The target is a GIY-YIG domain-containing protein, and the binder is a nanobody. Each chain is numbered sequentially from its first residue.

Target sequence: MSYFTYILRCSDDSFYTGSTNDIEKRLHEHNNLKSGAHYTKIRRPVELVYHEVFETMSEARKREYVIKQLTRKEKMILIEDCET

Starting nanobody, the first working design: DVQLVESGGGLVQAGGSLRVSCAASGRTSSAPAVGWFRQAPGKEREFVAAIIQVLSRTYYADSVKGRFTISRDSAKNTVYLQMNSLKPEDTAVYYCAASSIVRIGRLHRESQYQYWGQGTQVTVSS

Co-folded model of the target and the binder:
């Protein structure tokens, strides 16, 4: 079973970070369903810009926490694979 | 450790078809991104095609669009590159590459991929 940490770009150009075991389903929830997060529901549509695979959900959630602590500039560097 | 093994290369006449395979093994055998690159003699290695496995999204270099198809067989942990209407300029060593990290819109970059196969030679005769 694969687990993912992901970053979405929202319609207001903000970023949302989450984790899941089914990225396609979760992206659909964010854009279309009540089961999406409040943050993304009021900022639709959202676009998947980054994801990373782990063997456990614990690892994915730890990575999610780390990414949530990043500044916008640091997230842009992560998403673009730029070293500026 | 992840191992990628390409196979299916060979000699084919111009206009012909060939399918190359990339078999993945190890802990990241279900890596979310797999790409194909190629290097012709005396040239830089260039992007050919990529697939984001969990989304079934595919991407192609302009030079191969409409002629090449990337696909996967999740039961065999194998990604295929079907190459049709081959031209002499398609002659190259074809490498598969894999990544546990996917940056959407960056799949054409070699730096996107952490794991690389040894390559398989494709030769298209005129």
């Amino acid at each position: 079973m694969s687990y993912f940490t992901y970053i979405l770009r929202c319609s207001d150009d903000s970023f949302y970070t989450g984790s899941t075991n089914d990225i396609e389903k979760r992206l659909h929830e964010h854009n279309n369903l009540k089961s999406g997060a409040h943050y993304t529901k009021i900022r639709r549509p959202v676009e998947l810009v980054y994801h990373e695979v782990f063997e456990t959900m614990s690892e994915a959630r730890k990575r999610e926490y780390v990414i949530k602590q990043l500044t916008r500039k640091e997230k842009m560097i992560l998403i673009e694979d730029c070293e500026t | 450790d992840v191992q990628l093994v390409e196979s299916g290369g060979g000699l084919v006449q111009a206009g012909g078809s060939l399918r190359v395979s990339c078999a993945a093994s190890g802990r990241t055998s279900s890596a979310p991104a797999v790409g194909w690159f190629r290097q012709a003699p005396g040239k830089e290695r260039e992007f050919v095609a990529a697939i984001i496995q969990v989304l079934s999204r595919t991407y192609y270099a302009d030079s191969v669009k409409g002629r090449f198809t990337i696909s996967r067989d999740s039961a065999k942990n194998t990604v295929y590159l079907q190459m049709n209407s081959l031209k002499p300029e398609d002659t190259a060593v074809y490498y598969c590459a894999a990544s546990s990290i996917v940056r959407i819109g960056r799949l054409h970059r070699e730096s996107q991929y952490q794991y690389w196969g040894q390559g398989t030679q494709v030769t298209v005769s005129s």

Every structure and every outcome below is computed by a model; nothing here has been measured in the laboratory.

## Mutant 1: V102E

V102 sits in CDR3 of the nanobody. Its backbone hydrogen-bonds with the backbone of target H51, and its side chain rests against the same residue. The swap puts a longer, negatively charged side chain there. With respect to the target, does the V102E mutant bind more tightly than the working design?

Prediction: No; binding is expected to be much weaker, and the working design keeps V102. The model gives no trustworthy placement for E102, so its new contacts can't be described. Glutamate is both larger than valine and charged, and either property could plausibly be the problem beside H51. This mutant alone can't separate the two.

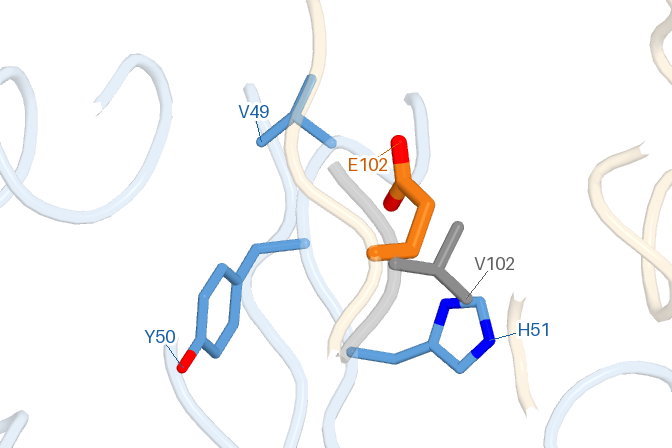
Close-up of V102E with target residues V49, Y50 and H51; the old side chain is gray, the new one orange and the target's residues blue. In every panel, a dashed line is a polar contact in that particular model; the text follows the consensus of the predictions, so the two can differ.

## Mutant 2: I101L

I101, the CDR3 neighbor of V102, lies against target residues Y50 and E52. Leucine has the same number of carbons and is just as nonpolar, but it branches at a different point. Does I101L impair binding of this nanobody to the target?

Prediction: Yes, binding is expected to be impaired, and I101 stays. L101 still touches E52 but loses Y50. Elsewhere, L55 of the nanobody picks up a contact with target L48, which evidently doesn't make up the difference. Since size and polarity hardly change, the likely cause is shape: isoleucine appears to fill this spot better.

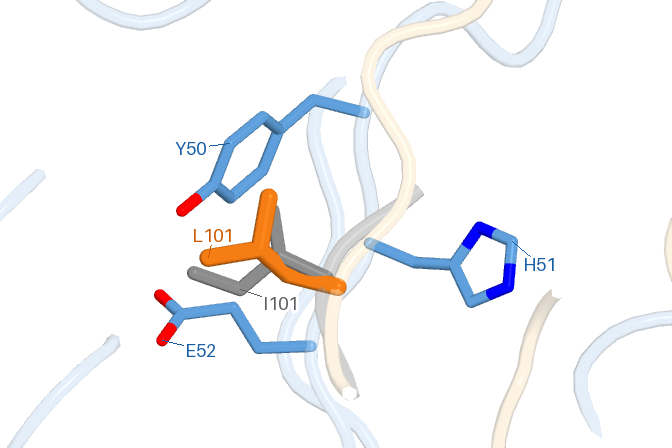
Close-up of I101L with target residues Y50, H51 and E52.

## Mutant 3: R27K

R27 is in CDR1, where it only grazes target E55. The swap trades one positively charged side chain for another. Rank R27K against the working design: which binds the target more strongly?

Prediction: Neither; the two look equivalent in the model, and R27 is retained. K27 grazes E55 just as R27 does, while L55 again gains a contact with target L48. The result is reasonable for a swap that preserves charge at a position with so little contact to lose.

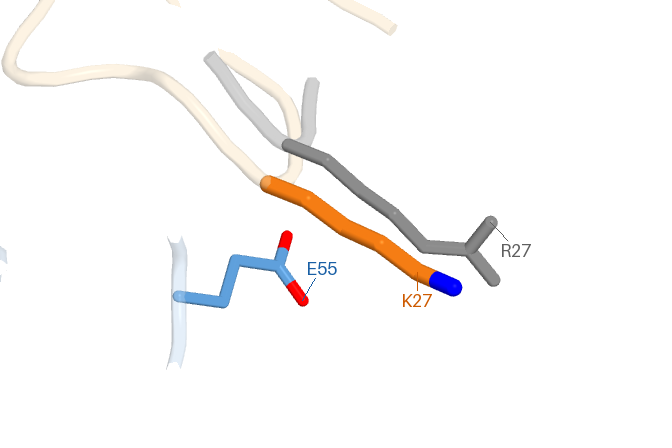
Close-up of R27K with target residue E55.

## Mutant 4: P32R

P32, also in CDR1, is a compact nonpolar residue resting against target V53. Arginine is much longer and carries a positive charge. Does P32R make this nanobody a weaker binder of the target?

Prediction: Yes, weaker, so P32 remains in the working design. The position of R32 can't be modelled reliably, which leaves its contacts unknown. A likely reason is that a long, charged side chain is a poor substitute for a small nonpolar one next to a valine.

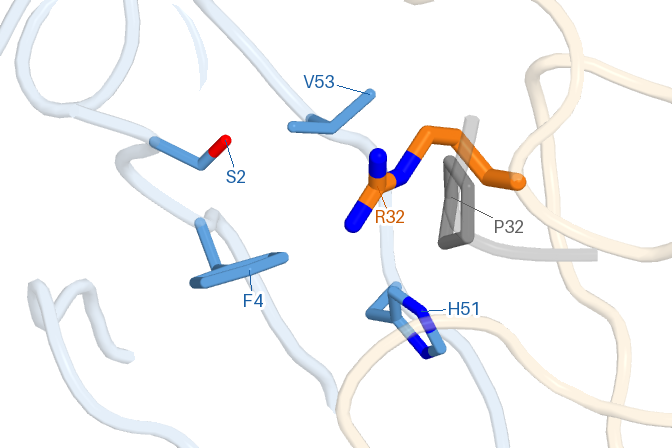
Close-up of P32R with target residues S2, F4, H51 and V53.

## Mutant 5: I101T

This mutant returns to I101 in CDR3, which touches target Y50 and E52. Threonine is branched near the backbone, as isoleucine is, but it is shorter and has a hydroxyl group. Does the I101T mutant bind the target more tightly than the working design?

Prediction: No; binding is expected to be much weaker, and I101 is kept again. No dependable position emerges for T101. Losing nonpolar bulk is the probable cause. The predicted drop is larger than for I101L, which fits the idea that this site needs a greasy side chain first and the right shape second.

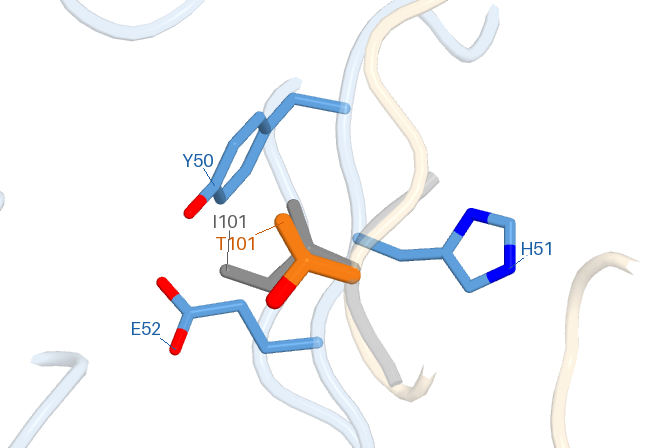
Close-up of I101T with target residues Y50, H51 and E52.

## Mutant 6: L55T

L55 is in CDR2 and lies against target E24, a helix residue. Threonine is shorter and more polar. Does L55T impair binding to the target?

Prediction: Yes, binding is expected to be impaired, and L55 stays. The model is unsure where T55 goes, so there are no new contacts to compare. Leucine's contact with E24 probably comes from the nonpolar part of the glutamate side chain, and a shorter residue would have less to offer it.

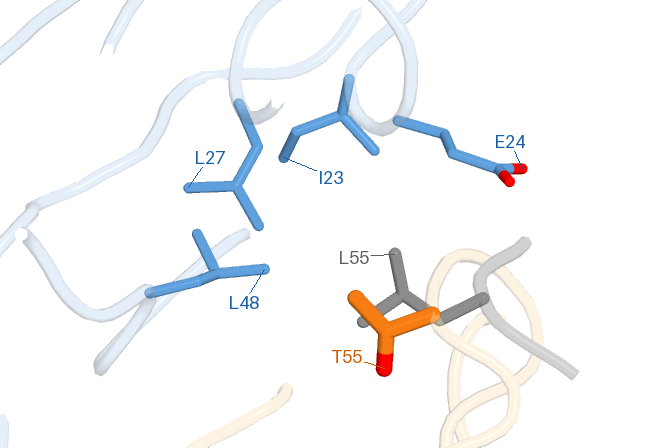
Close-up of L55T with target residues I23, E24, L27 and L48.

## Mutant 7: A31I

A31 is in CDR1, beside P32, and makes no lasting contact with the target. Isoleucine is larger and more nonpolar. Rank A31I against the working design: which binds the target more strongly?

Prediction: The mutant appears stronger, so I31 joins the working design. Yet I31 makes no lasting contact with the target either. The contacts don't explain the gain, and any effect on the loop itself would be a guess.

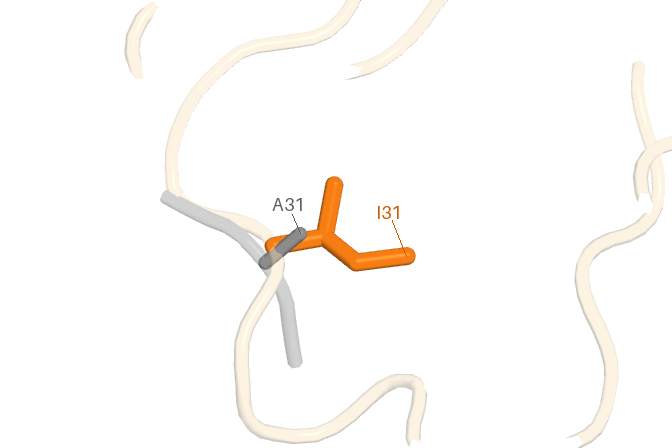
Close-up of A31I; no target residue is close enough to be drawn.

## Mutant 8: R103I

R103, in CDR3, is one of the busiest residues in the nanobody. It lies against target Y50, I79 and D81, its side chain hydrogen-bonds to the backbone of target L78, and it forms a salt bridge with D81. Isoleucine is nonpolar and uncharged. Does R103I make this nanobody a weaker binder of the target?

Prediction: Yes, much weaker, and R103 is retained. I103 has no clear modelled position. Whatever its placement, isoleucine's side chain can form neither a salt bridge nor a hydrogen bond, and losing both is the likely reason for the large drop.

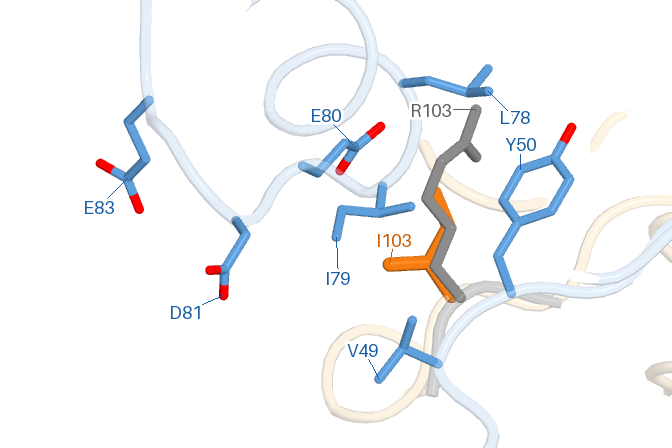
Close-up of R103I with target residues V49, Y50, L78, I79, E80, D81 and E83.

## Mutant 9: S111Y

S111 lies late in CDR3 and hydrogen-bonds to target D81. Tyrosine keeps a hydroxyl group but adds a large aromatic ring. With respect to the target, does the S111Y mutant bind more tightly than the working design?

Prediction: No, binding is expected to be essentially unchanged, and S111 stays. Y111 now rests against D81 and C82 instead of hydrogen-bonding to D81. Nearby, R109 of the nanobody loses its hydrogen bond to the backbone of target E80. The added contact and the lost hydrogen bonds may roughly cancel.

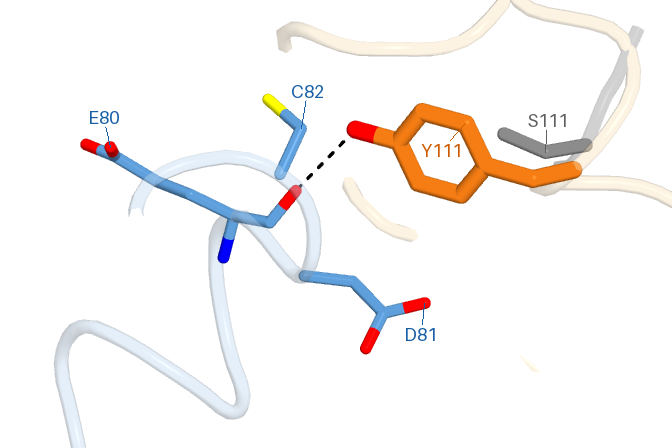
Close-up of S111Y with target residues E80, D81 and C82.

## Mutant 10: S29F

S29 is in CDR1 and has no lasting contact with the target. Phenylalanine replaces this small polar residue with a large aromatic one. Does S29F impair binding to the target?

Prediction: No, it is expected to improve binding, and F29 joins I31 in the working design. F29 itself only brushes target S2. Farther away, R103 shifts its packing and salt bridge from target D81 to E80, and S111 loses its hydrogen bond to D81. These changes don't clearly account for the gain.

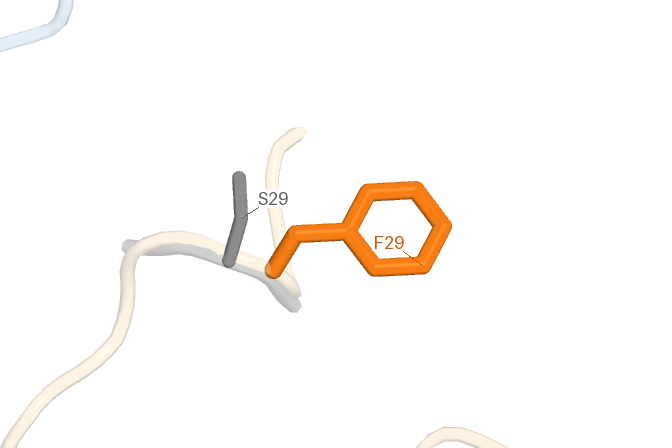
Close-up of S29F; no target residue is close enough to be drawn.

## Mutant 11: S30L

S30, next to F29 in CDR1, skims target S2 and V53. Leucine is larger and nonpolar. Rank S30L against the working design: which binds the target more strongly?

Prediction: Neither; they look equivalent, and S30 is kept. L30 skims only V53. R103 moves back from E80 to D81, S111 regains its hydrogen bond to D81, and L55 loses its contact with L48. With so much rearranged for no net change, R103 may be about as well served by either acidic partner.

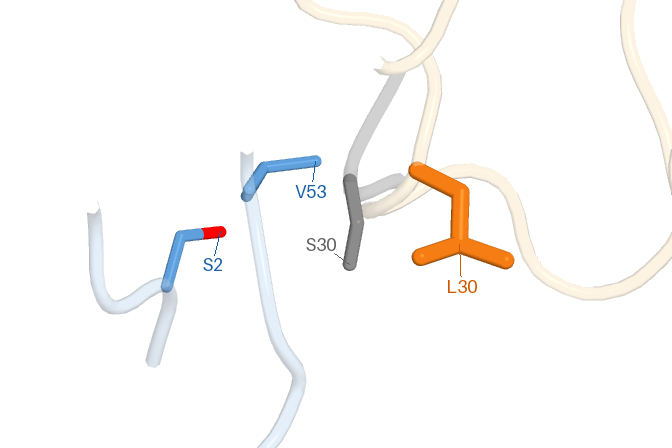
Close-up of S30L with target residues S2 and V53.

## Mutant 12: I52D

I52 is in CDR2 and makes only slight contact with target H51. Aspartate is smaller, polar and negatively charged. Does I52D make this nanobody a weaker binder of the target?

Prediction: No, a stronger one, so D52 joins F29 and I31 in the working design. D52 forms a hydrogen bond to H51. The likely reason is that an acidic side chain suits a histidine, which is polar and can carry a positive charge, better than a nonpolar one does.

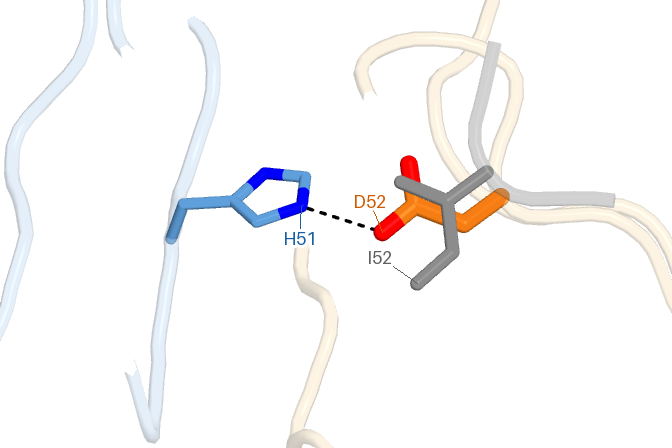
Close-up of I52D with target residue H51.

## Mutant 13: F29Y

In the current working design, F29 lies against target V53 and E55, firmer contact than it showed when first introduced. Tyrosine keeps the aromatic ring and adds a hydroxyl group. Does the F29Y mutant bind the target more tightly than the working design?

Prediction: No, binding is expected to be essentially unchanged, and F29 remains. Y29 touches the same two residues. The shared ring probably does most of the work here, with no visible benefit from the hydroxyl.

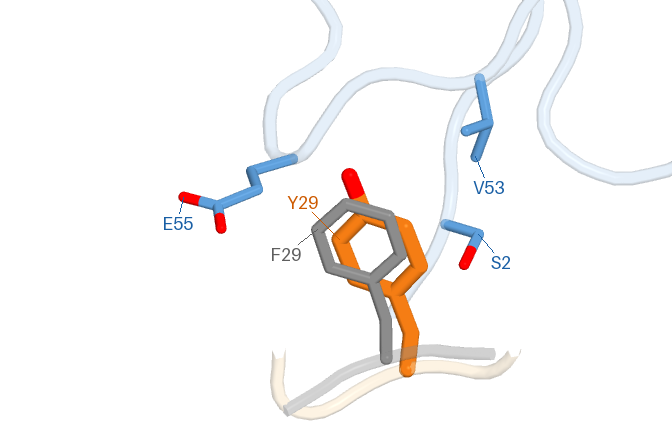
Close-up of F29Y with target residues S2, V53 and E55.

## Mutant 14: D52Y

D52 in CDR2 hydrogen-bonds to target H51. Tyrosine can also hydrogen-bond, but it is bulky, aromatic and uncharged. Does D52Y impair binding to the target?

Prediction: Yes, binding is expected to be impaired, and D52 stays. Y52 keeps a hydrogen bond to H51 and adds packing against L48 and H51. Around it, P32 gains contact with H51 and R103 gains a salt bridge with D81, while V54 loses H51 and L55 loses L48. More contact at position 52 doesn't bring stronger predicted binding, so the lost negative charge beside H51 is a plausible cause.

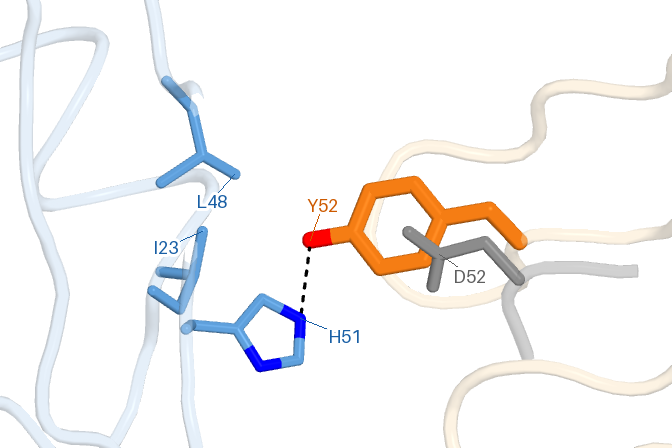
Close-up of D52Y with target residues I23, L48 and H51.

## Mutant 15: V102I

V102 still pairs with target H51 through its backbone and touches it with its side chain. Isoleucine is also nonpolar and is larger by one carbon. Rank V102I against the working design: which binds the target more strongly?

Prediction: The working design binds much more strongly, and V102 is kept. I102 retains both the backbone hydrogen bond and the packing with H51. The only listed loss is L55's contact with L48, which also disappears in S30L without a penalty. The contacts therefore don't explain the size of this drop, though a tight limit on side-chain size is possible.

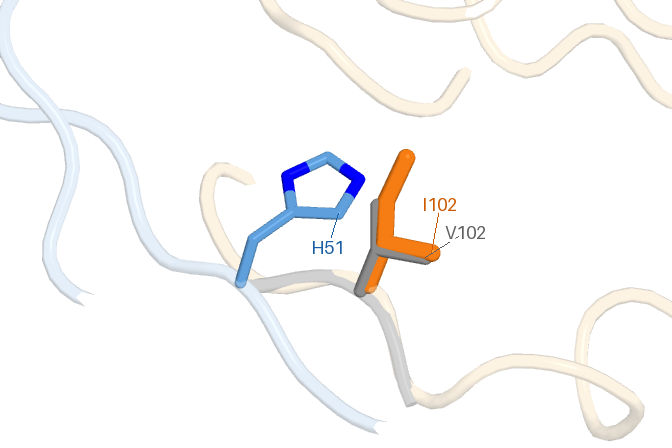
Close-up of V102I with target residue H51.

## Mutant 16: R103V

R103 now lies against target Y50, I79 and E80, hydrogen-bonds through its side chain to the backbone of L78, and forms a salt bridge with E80. Valine is short and uncharged. Does R103V make this nanobody a weaker binder of the target?

Prediction: Yes, weaker, and R103 stays. V103 still touches Y50 and I79, but the contact with E80, the salt bridge and the hydrogen bond are gone. The likely lesson is that nonpolar contact alone can't replace arginine's charge and hydrogen bonding.

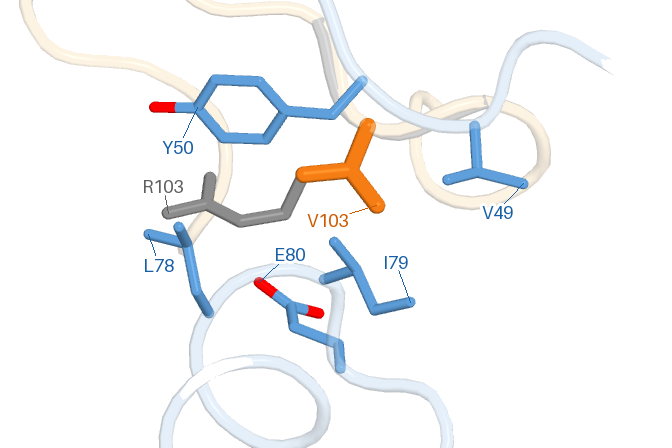
Close-up of R103V with target residues V49, Y50, L78, I79 and E80.

## Mutant 17: L55Y

L55 in CDR2 now touches target E24 and L48. Tyrosine is larger, aromatic and more polar. With respect to the target, does the L55Y mutant bind more tightly than the working design?

Prediction: No; binding is expected to be weaker, and L55 is retained. Y55 holds on to L48 but exchanges E24 for L27, while R103 gains a salt bridge with D81. The larger ring probably fits this site less well than leucine.

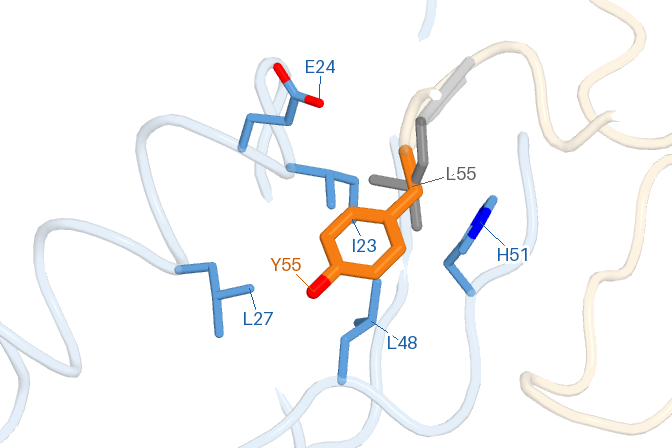
Close-up of L55Y with target residues I23, E24, L27, L48 and H51.

## The final design

The best design carries three swaps, S29F, A31I and I52D, and is predicted to bind far more strongly than the starting nanobody.

Final nanobody: DVQLVESGGGLVQAGGSLRVSCAASGRTFSIPAVGWFRQAPGKEREFVAAIDQVLSRTYYADSVKGRFTISRDSAKNTVYLQMNSLKPEDTAVYYCAASSIVRIGRLHRESQYQYWGQGTQVTVSS

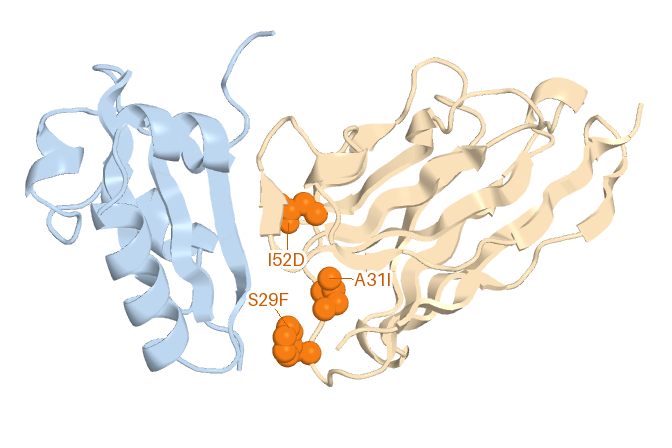
The whole final complex, with the target pale blue, the nanobody pale orange and the side chains that differ from the start shown as orange spheres.

## What this target wants from a binder

The predictions favor a CDR3 that runs along target residues V49 to V53, with backbone hydrogen bonds from S100, V102 and I104. Within it, position 102 favors valine: both the charged and the slightly larger replacement are predicted to cost a great deal. Position 101 favors isoleucine, with leucine worse and threonine worse still.

Position 103 favors arginine, which reaches the backbone of L78 and an acidic partner, either E80 or D81. Avoid nonpolar replacements there.

In CDR2, position 55 favors leucine over a shorter polar residue or a larger aromatic one. Position 52 favors aspartate beside H51; isoleucine and tyrosine both do worse.

In CDR1, keep the compact proline at 32 and avoid arginine there. Position 29 favors an aromatic residue, with phenylalanine and tyrosine equivalent. Isoleucine at 31 is favored over alanine, for reasons the contacts don't reveal. The tested swaps at 27, 30 and 111 make little predicted difference, so those positions look more tolerant.